Target: Putative phosphoesterase or phosphohydrolase, MTPPIFFMSDTHFDSERTWTYSRRPFASVADMNQHMLKAINKLPKNSVLWHLGDWGKFEFVEAIRSDIQVQLVMGNWDEDAYKATGLSFEAWRDKLLGMGFAAVYEHPLVLPISNDESYWLCHKPSERNPGYFNLFGHIHRCMLAKANGLNVGVDQHFYAPISLDTVRFWRNAIENHYDEEVWME
Starting nanobody, numbered sequentially from its first residue: EVQLVESGGGLVQPGGSLRLSCTTSTSILSFHVVGWYRQAPGKQRELVASIFSGGIKNYADSMKGRFTISRDNARNTVFLEMNNLTTEDTAVYYCNAVDLDGEDDAEDYWGQGTQVTVSS

Predicted structure:
């Protein structure tokens, strides 16, 4: 069976700064953590979760069911944490794999779904690839969509992962139904 | 039926310590998370600390350094060690366990609560 695919970013687990400055609607950072972990753990068995960066406290992956394959694409906070260690990328990645991540990607990449469907995965909107429909994070509540991409950050999606079917819905809407008034600068 | 039984509450002087226990009728590891909430009179129930099945611990910021959550898997018991208590810690403390069955049938289980009173 093809595993269900989900997307999210910018969880910022255990970050008081992000909870405060993004005005996340939780009574505490601990409530924020527990809400998002519950949302992840309700995913179907053997789901693949693409997290497009700014994870927060990496040890929180230990609270996620082992059958959920968490694929991390690094954001700027993840890169800062990595560089603070002084480790090679491979050694740092192996530490994260040991915590329970299924994969860690240092750079943006293509996610192929089929011969006719693929997505560019990146953390920052500036890392978008014009040849693809892009999935990104970083900008929190600032914008849900760009003309060629969708923000998968939790601040736009009720602090939960979104399904590939939801991504397909938004892609169709962005590519086919909205006019230039949405995208004008 | 899942039952949670709290114990260890009582009256303590400011600066004192208490250890709360929550014993579950089923395996503690079958729950996604087990934790402690508290509710003072006139206030909303608030999360104090929780421990996930994998062992990661989650603390409200005001509790860090004073409270420690732990578990004994063989006894199906979760503990809350509370140190340096103040009158602001006076509340009913509730054990909570969440069972995620992989569907929308998530079950929240609550104990009846144990009173903690910090008073001179």
């Amino acid at each position: 069976m093809t595993p269900p695919i989900f997307f999210m970013s910018d969880t910022h687990f255990d970050s008081e700064r992000t909870w405060t400055y993004s005005r996340r609607p939780f009574a505490s950072v601990a409530d924020m953590n527990q809400h998002m972990l519950k949302a992840i753990n309700k995913l179907p068995k053997n789901s693949v979760l693409w997290h497009l960066g700014d994870w927060g406290k990496f040890e929180f992956v230990e609270a996620i069911r082992s059958d959920i394959q968490v694929q991390l694409v690094m954001g700027n906070w993840d890169e800062d944490a990595y560089k603070a260690t002084g480790l090679s990328f491979e050694a740092w990645r192996d530490k994260l794999l040991g915590m329970g991540f299924a994969a860690v990607y240092e750079h943006p990449l293509v996610l192929p779904i089929s011969n006719d469907e693929s997505y560019w995965l990146c953390h920052k909107p500036s890392e978008r690839n014009p040849g693809y429909f892009n999935l990104f994070g970083h900008i929190h509540r600032c914008m849900l969509a760009k003309a060629n991409g969708l923000n998968v950050g939790v601040d736009q999606h009720f602090y939960a992962p979104i399904s590939l079917d939801t991504v397909r819905f938004w892609r169709n809407a962005i590519e086919n139904h909205y006019d230039e008034e949405v995208w004008m600068e | 039926e899942v039952q949670l039984v709290e114990s260890g509450g009582g009256l303590v002087q400011p600066g004192g310590s208490l250890r709360l226990s929550c014993t579950t009728s089923t395996s503690i590891l079958s729950f996604h998370v087990v934790g402690w909430y508290r509710q003072a009179p006139g206030k909303q129930r608030e999360l104090v600390a929780s421990i996930f099945s994998g062992g990661i611990k989650n603390y409200a910021d005001s509790m860090k350094g004073r409270f420690t959550i732990s578990r004994d898997n063989a006894r199906n018991t979760v503990f809350l060690e509370m140190n340096n208590l103040t009158t602001e810690d006076t509340a009913v403390y509730y054990c909570n366990a969440v069972d995620l069955d992989g569907e929308d049938d998530a079950e929240d289980y609550w104990g009846q609560g144990t009173q903690v009173t910090v008073s001179s």
Structures and outcomes alike are computed from modelled complexes of the nanobody and its target; none has been measured.

F52 lies in CDR2 of the binder, where its ring rests against the target's Q34, L37 and A63. The first candidate carries F52M, which keeps a greasy side chain but swaps the flat ring for a flexible chain. How does it compare with the starting design, which is the working design for now?

Result: F52M is predicted to be strongly deleterious, so the starting design stays in place. The model no longer places M52 reliably enough for its contacts to be read. A likely reason is that a flexible chain fills this greasy spot less well than a rigid aromatic ring.

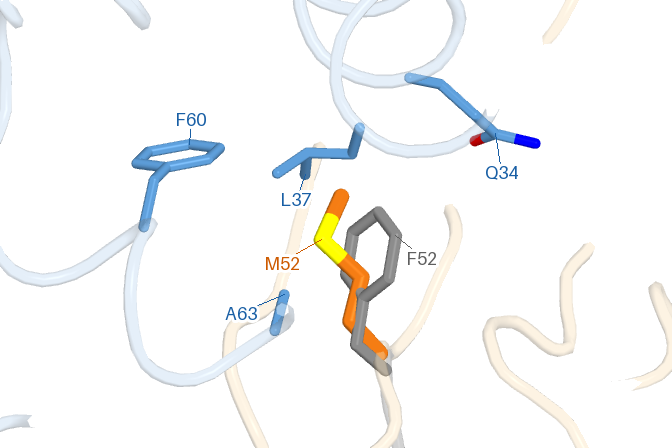
Close-up of F52M, with the old side chain in gray, the new one in orange and the target's Q34, L37, F60 and A63 in blue. Throughout, dashed lines are the polar contacts of just the one model drawn; a bond that most other predictions lack is treated as absent in the text.

K57, also in CDR2, sits at the edge of the contact area and only grazes the target's F60. The next candidate carries K57Y, exchanging a long positive chain for an aromatic ring with a hydroxyl. Does a ring here change the prediction?

Result: K57Y underperforms the working design in silico, and it is not kept. Y57 makes the same faint contact with F60 that K57 did, while L47 of the binder loses its contact with the target's D31. These contacts explain the drop only in part.

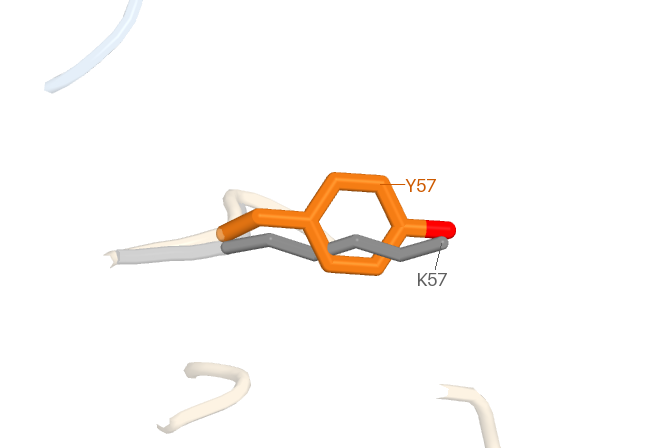
Close-up of K57Y; no target residue is close enough to be drawn.

Two mutations now arrive together, Y59Q + V98F. Y59, in CDR2, lightly touches the target's A30, and V98, in CDR3, lightly touches the target's K38. One position trades a ring for a neutral amide, and the other trades a small greasy side chain for a large aromatic one. What does the pair do?

Result: The pair is predicted to be beneficial, and Y59Q + V98F becomes the working design. Q59 touches A30 as lightly as before, while F98 now lies against both K38 and K42. Elsewhere, L47 gains contact with Q34 and N58 gains a hydrogen bond to it, while Y37 loses its own bond to Q34 and I56 loses F60. An aromatic ring can sit comfortably beside lysine chains, which may contribute, but the two mutations are not separated here.

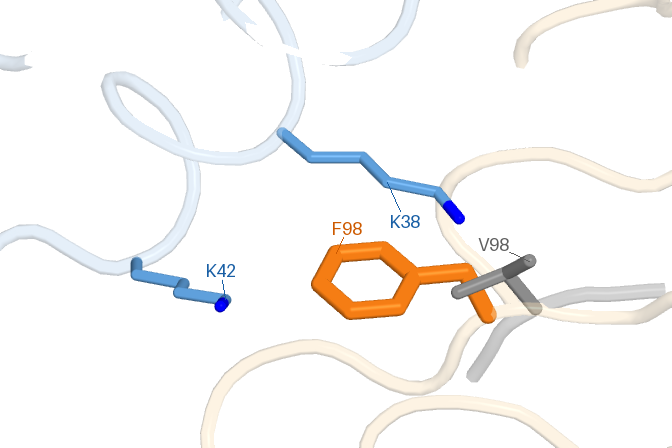
Close-up of V98F beside the target's K38 and K42.

The next candidate combines F52Y + F98V. In the working design, F52 touches the target's L37 and A63, and F98 covers K38 and K42. F52Y keeps the ring and adds a hydroxyl; F98V brings back the original small side chain. Where does this candidate land?

Result: It is expected to hurt, and the working design is unchanged. Y52 still rests on L37 and A63, but V98 has no steady contact with the target. N58 loses its hydrogen bond to Q34 and D108 its salt bridge with K38, although Y37 regains a bond to Q34. The loss of the ring at 98 fits the result, yet F52Y could share the blame.

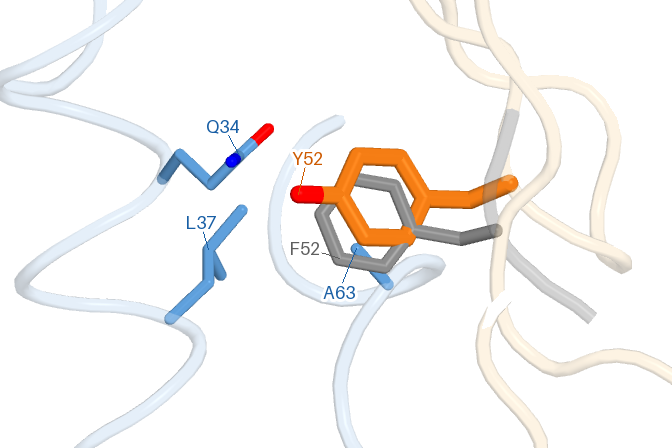
Close-up of F52Y near the target's Q34, L37 and A63.

H32 belongs to CDR1, and in the working design its ring leans on the target's R65. H32N replaces that ring with a smaller, neutral amide. Does the exchange help or hurt?

Result: H32N outperforms the working design in silico and is carried forward. N32 leaves R65 and instead contacts the target's N41, with a hydrogen bond as well. L47 also gains a hydrogen bond from its own backbone to D31. The likely reason is that a compact polar amide is a good partner for another amide, the one on N41.

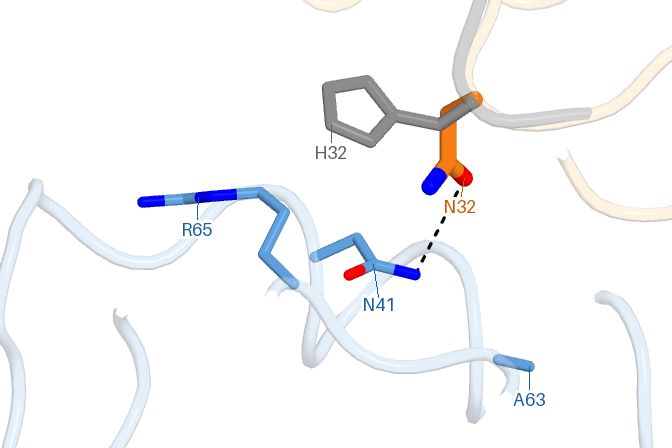
Close-up of H32N near the target's N41, A63 and R65.

Position 98 returns, this time with F98K. The phenylalanine lies across the target's K38 and K42, and the mutation puts a long, positively charged chain in its place. What should be expected?

Result: F98K is predicted to be strongly deleterious, and F98 stays. K98 has no dependable placement in the model. Charge offers a plausible reason: a third lysine beside K38 and K42 would face repulsion from both.

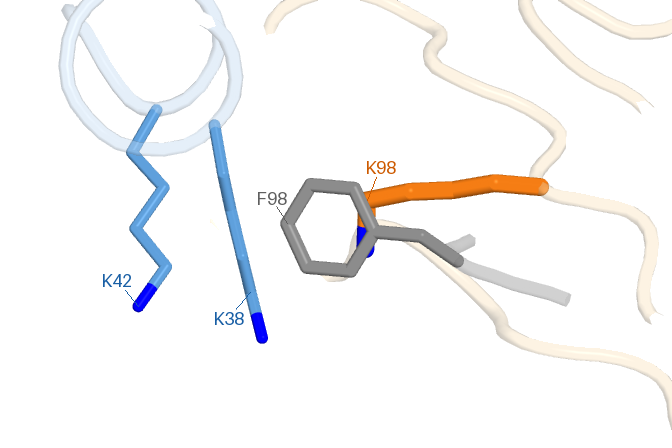
Close-up of F98K beside the target's K38 and K42.

N58, in CDR2, is busy. Its side chain hydrogen-bonds to the backbone of the target's A30 and to N33 and Q34, and it also rests against A30 and F60. N58R substitutes a much longer, positively charged side chain. Can arginine take over this role?

Result: The computed answer is no; N58R is expected to hurt badly, and the working design stands. The model gives no trustworthy pose for R58, so any new contacts cannot be read. Arginine's size and charge probably both count against it where a small neutral amide had fitted.

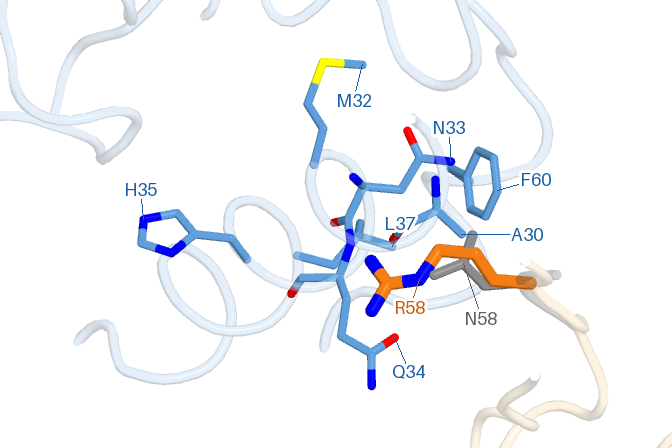
Close-up of N58R, laid onto the earlier design's pose, with the target's A30, M32, N33, Q34, H35, L37 and F60.

Next comes another pair, N32Q + F98Y. N32 contacts and hydrogen-bonds the target's N41, while F98 rests on K38 and K42. N32Q lengthens the amide side chain slightly, and F98Y adds a hydroxyl to the ring. How do two such conservative mutations fare?

Result: Together they are predicted to be deleterious, and neither is adopted. Q32 keeps both its contact and its hydrogen bond with N41, but Y98 touches only K38. Y37 gains a bond to Q34, while N58 loses its own bond to Q34, the backbone of L47 loses D31, and L100 loses R65. The weaker cover over the lysines may matter, though the pair does not show which mutation is responsible.

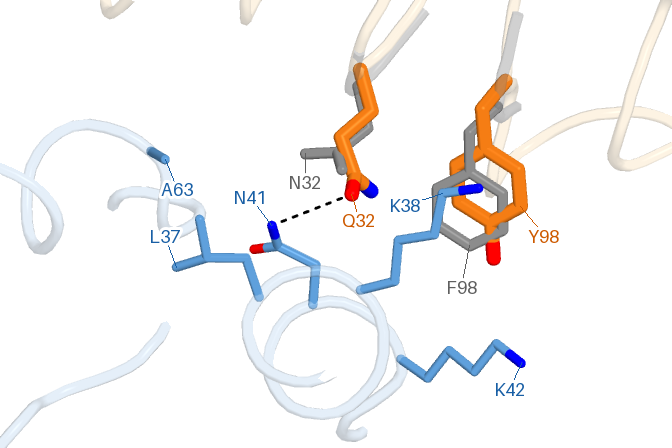
Close-up of N32Q + F98Y near the target's L37, K38, N41, K42 and A63.

Position 58 is tested again with N58D. The asparagine still bonds to the backbone of A30 and to N33 and Q34 of the target. Aspartate is almost the same size, but it carries a negative charge instead of a neutral amide. Is similar shape enough?

Result: N58D is predicted to be strongly deleterious, and N58 remains. D58 is not placed with any confidence. Because size hardly changes, the likely problem is the swap of a neutral amide for a charge.

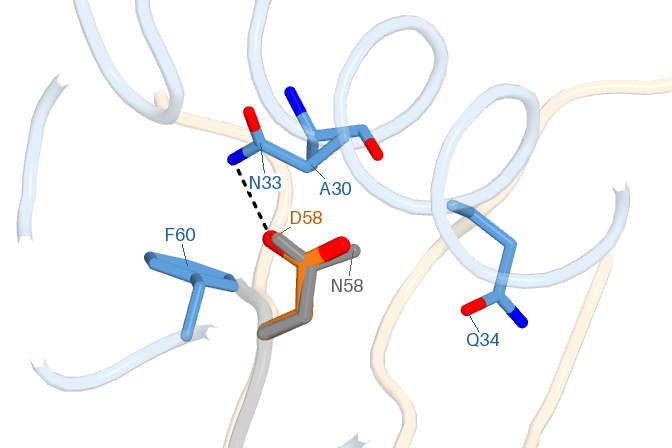
Close-up of N58D near the target's A30, N33, Q34 and F60.

I56 sits in CDR2 and, in the working design, leans on the target's E62. I56T replaces it with a smaller side chain that has a hydroxyl. What happens when this greasy position becomes partly polar?

Result: I56T underperforms by a wide margin in silico, and I56 is retained. T56 does form a hydrogen bond to E62 and touches F60, but the whole pose shifts. N32 and V33 move onto A63 and F52 meets F60, while N32 loses its contact with N41, and both F98 and A106 lose K42. One new hydrogen bond apparently does not make up for the lost greasy surface.

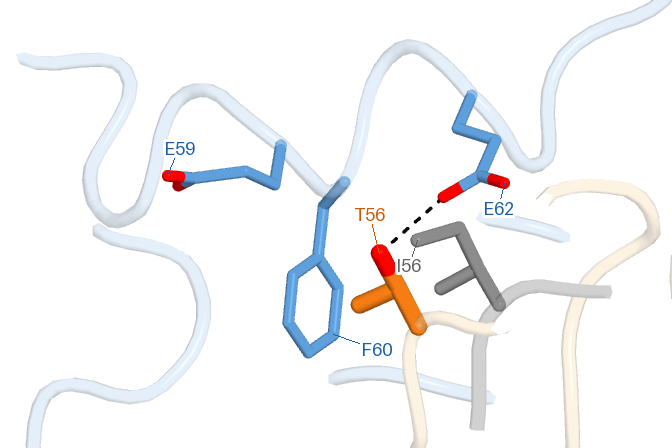
Close-up of I56T near the target's E59, F60 and E62.

The next candidate joins I56G + N58D. I56 leans on the target's E62, and N58 holds its bonds to A30, N33 and Q34. Glycine removes the side chain at 56 altogether, and aspartate brings a negative charge to 58. How does the combination rank?

Result: It is expected to hurt badly, leaving the working design as it was. Neither G56 nor D58 has a reliable position. N58D alone was already strongly deleterious, so this candidate says little about what glycine does by itself.

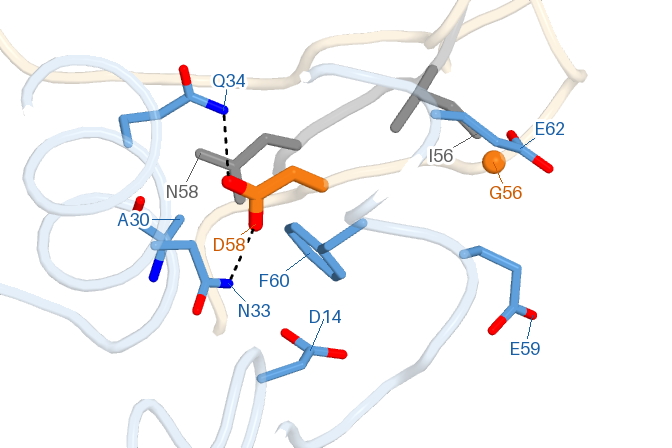
Close-up of N58D + I56G near the target's D14, A30, N33, Q34, E59, F60 and E62.

S30, in CDR1, makes no steady contact with the target. S30G removes its small hydroxyl-bearing side chain. Does a mutation away from the contacts register at all?

Result: S30G is predicted to be neutral, so the working design is left unchanged. G30 touches nothing steadily either, and the only difference noted is a new contact between I56 and the target's E59. With no contact to lose, little change is unsurprising.

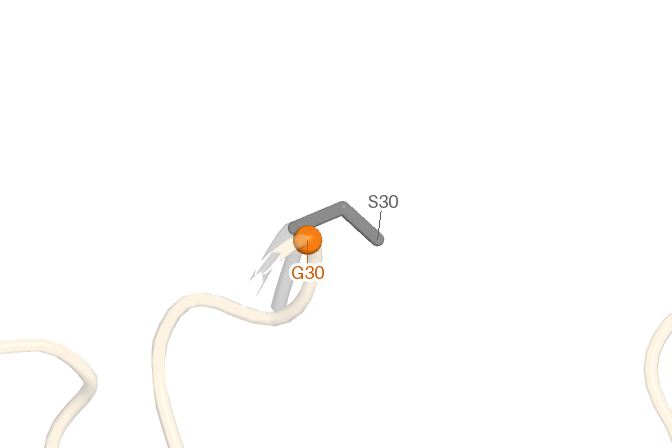
Close-up of S30G; no target residue is close enough to be drawn.

V33, in CDR1, only brushes the target's Q34. V33I makes the side chain one carbon larger while keeping it greasy. Would that extra carbon find a use?

Result: V33I is predicted to be strongly deleterious, and V33 stays. I33 does reach a new contact, with K38. Its neighbour N32, however, loses its contact with N41 and hydrogen-bonds to the backbone of A63 instead. The added bulk may be what disturbs N32.

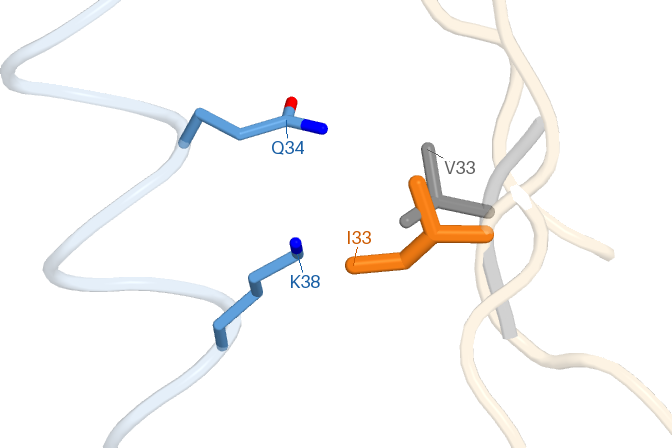
Close-up of V33I near the target's Q34 and K38.

A106, in CDR3, rests on the target's K42. A106L offers the same lysine a considerably larger greasy side chain. Is bigger better here?

Result: A106L is expected to hurt, and it is set aside. L106 still rests on K42, and no other contact is seen to change, so the contacts do not explain the loss.

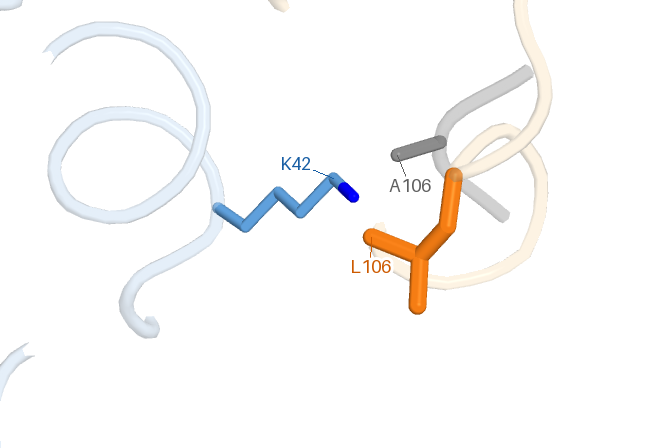
Close-up of A106L beside the target's K42.

D108, also in CDR3, forms a salt bridge with the target's K38. D108V replaces the negative charge with a neutral, greasy side chain. How much does the prediction depend on that charge?

Result: Heavily, it seems: D108V is predicted to be strongly deleterious, and D108 is kept. V108 has no steady contact with the target. Y37 gains a bond to Q34, I56 touches E59 and L100 touches K38, but N32 loses contact with N41, F98 loses K42, and the backbone of L47 loses D31. The simplest reading is that K38 needs a negative partner.

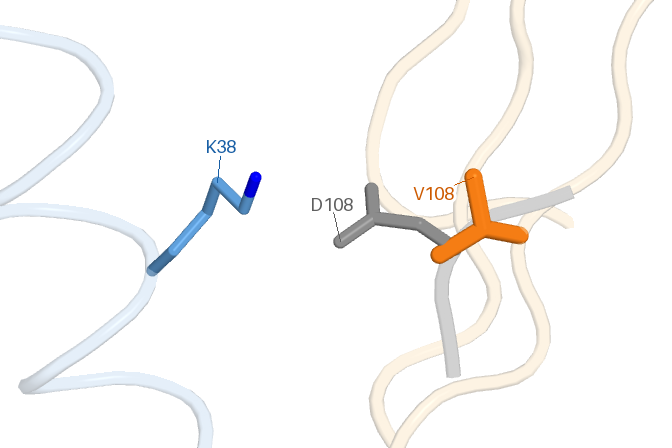
Close-up of D108V beside the target's K38.

Position 56 comes up once more, with I56F. The isoleucine leans on the target's E62, and the mutation exchanges its branched chain for a larger aromatic ring. What does the ring do in this place?

Result: I56F is predicted to be beneficial and joins the working design. F56 touches E59, F60, E62 and A63, a much wider patch than I56 covered. A larger greasy surface, with an aromatic partner in F60, is the likely advantage.

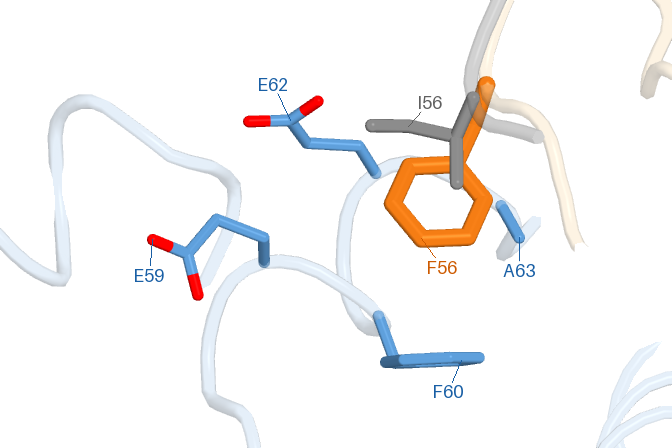
Close-up of I56F near the target's E59, F60, E62 and A63.

The overall best is therefore the starting nanobody with Y59Q + V98F + H32N + I56F, and it is predicted to be far better than the start.

Final design: EVQLVESGGGLVQPGGSLRLSCTTSTSILSFNVVGWYRQAPGKQRELVASIFSGGFKNQADSMKGRFTISRDNARNTVFLEMNNLTTEDTAVYYCNAFDLDGEDDAEDYWGQGTQVTVSS

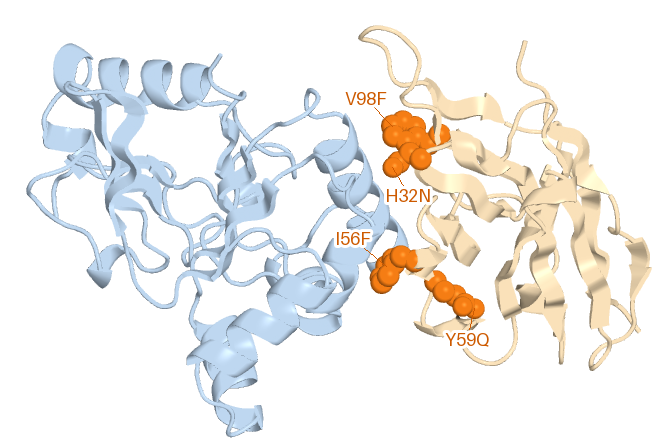
The whole final complex, with the target in pale blue, the binder in pale orange and the side chains that differ from the start as orange spheres.

What does this target want from a binder? The predictions favor a greasy, aromatic CDR2 set around one precise polar anchor. At 52, phenylalanine rests on the target's L37 and A63; methionine is strongly disfavored, while tyrosine was tried only alongside F98V and remains unresolved. At 56, phenylalanine spreads over E59, F60, E62 and A63 and is favored over isoleucine, with threonine far behind. Between them in space or not, N58 is the anchor: its neutral amide bonds to A30's backbone, N33 and Q34, and neither arginine nor aspartate is tolerated in the models.

On the other side, the target's K38 and K42 appear to favor an aromatic ring at 98 and an acid at 108. Lysine at 98 and valine at 108 are both strongly disfavored. The case for phenylalanine over valine or tyrosine at 98 is softer, because each comparison included a second mutation. In CDR1, asparagine at 32 is favored over histidine as a partner for N41; glutamine was tested only in a pair.

Things to avoid, according to the same predictions, are positive charge facing K38 and K42, any charge at 58, a small polar side chain at 56, and extra bulk at 33 or 106. Tyrosine at 57 brings no gain over lysine, and position 30 tolerates glycine. The broader lesson is that a new contact is not automatically an improvement: T56 and I33 each gained one, and both candidates were still predicted to be much worse.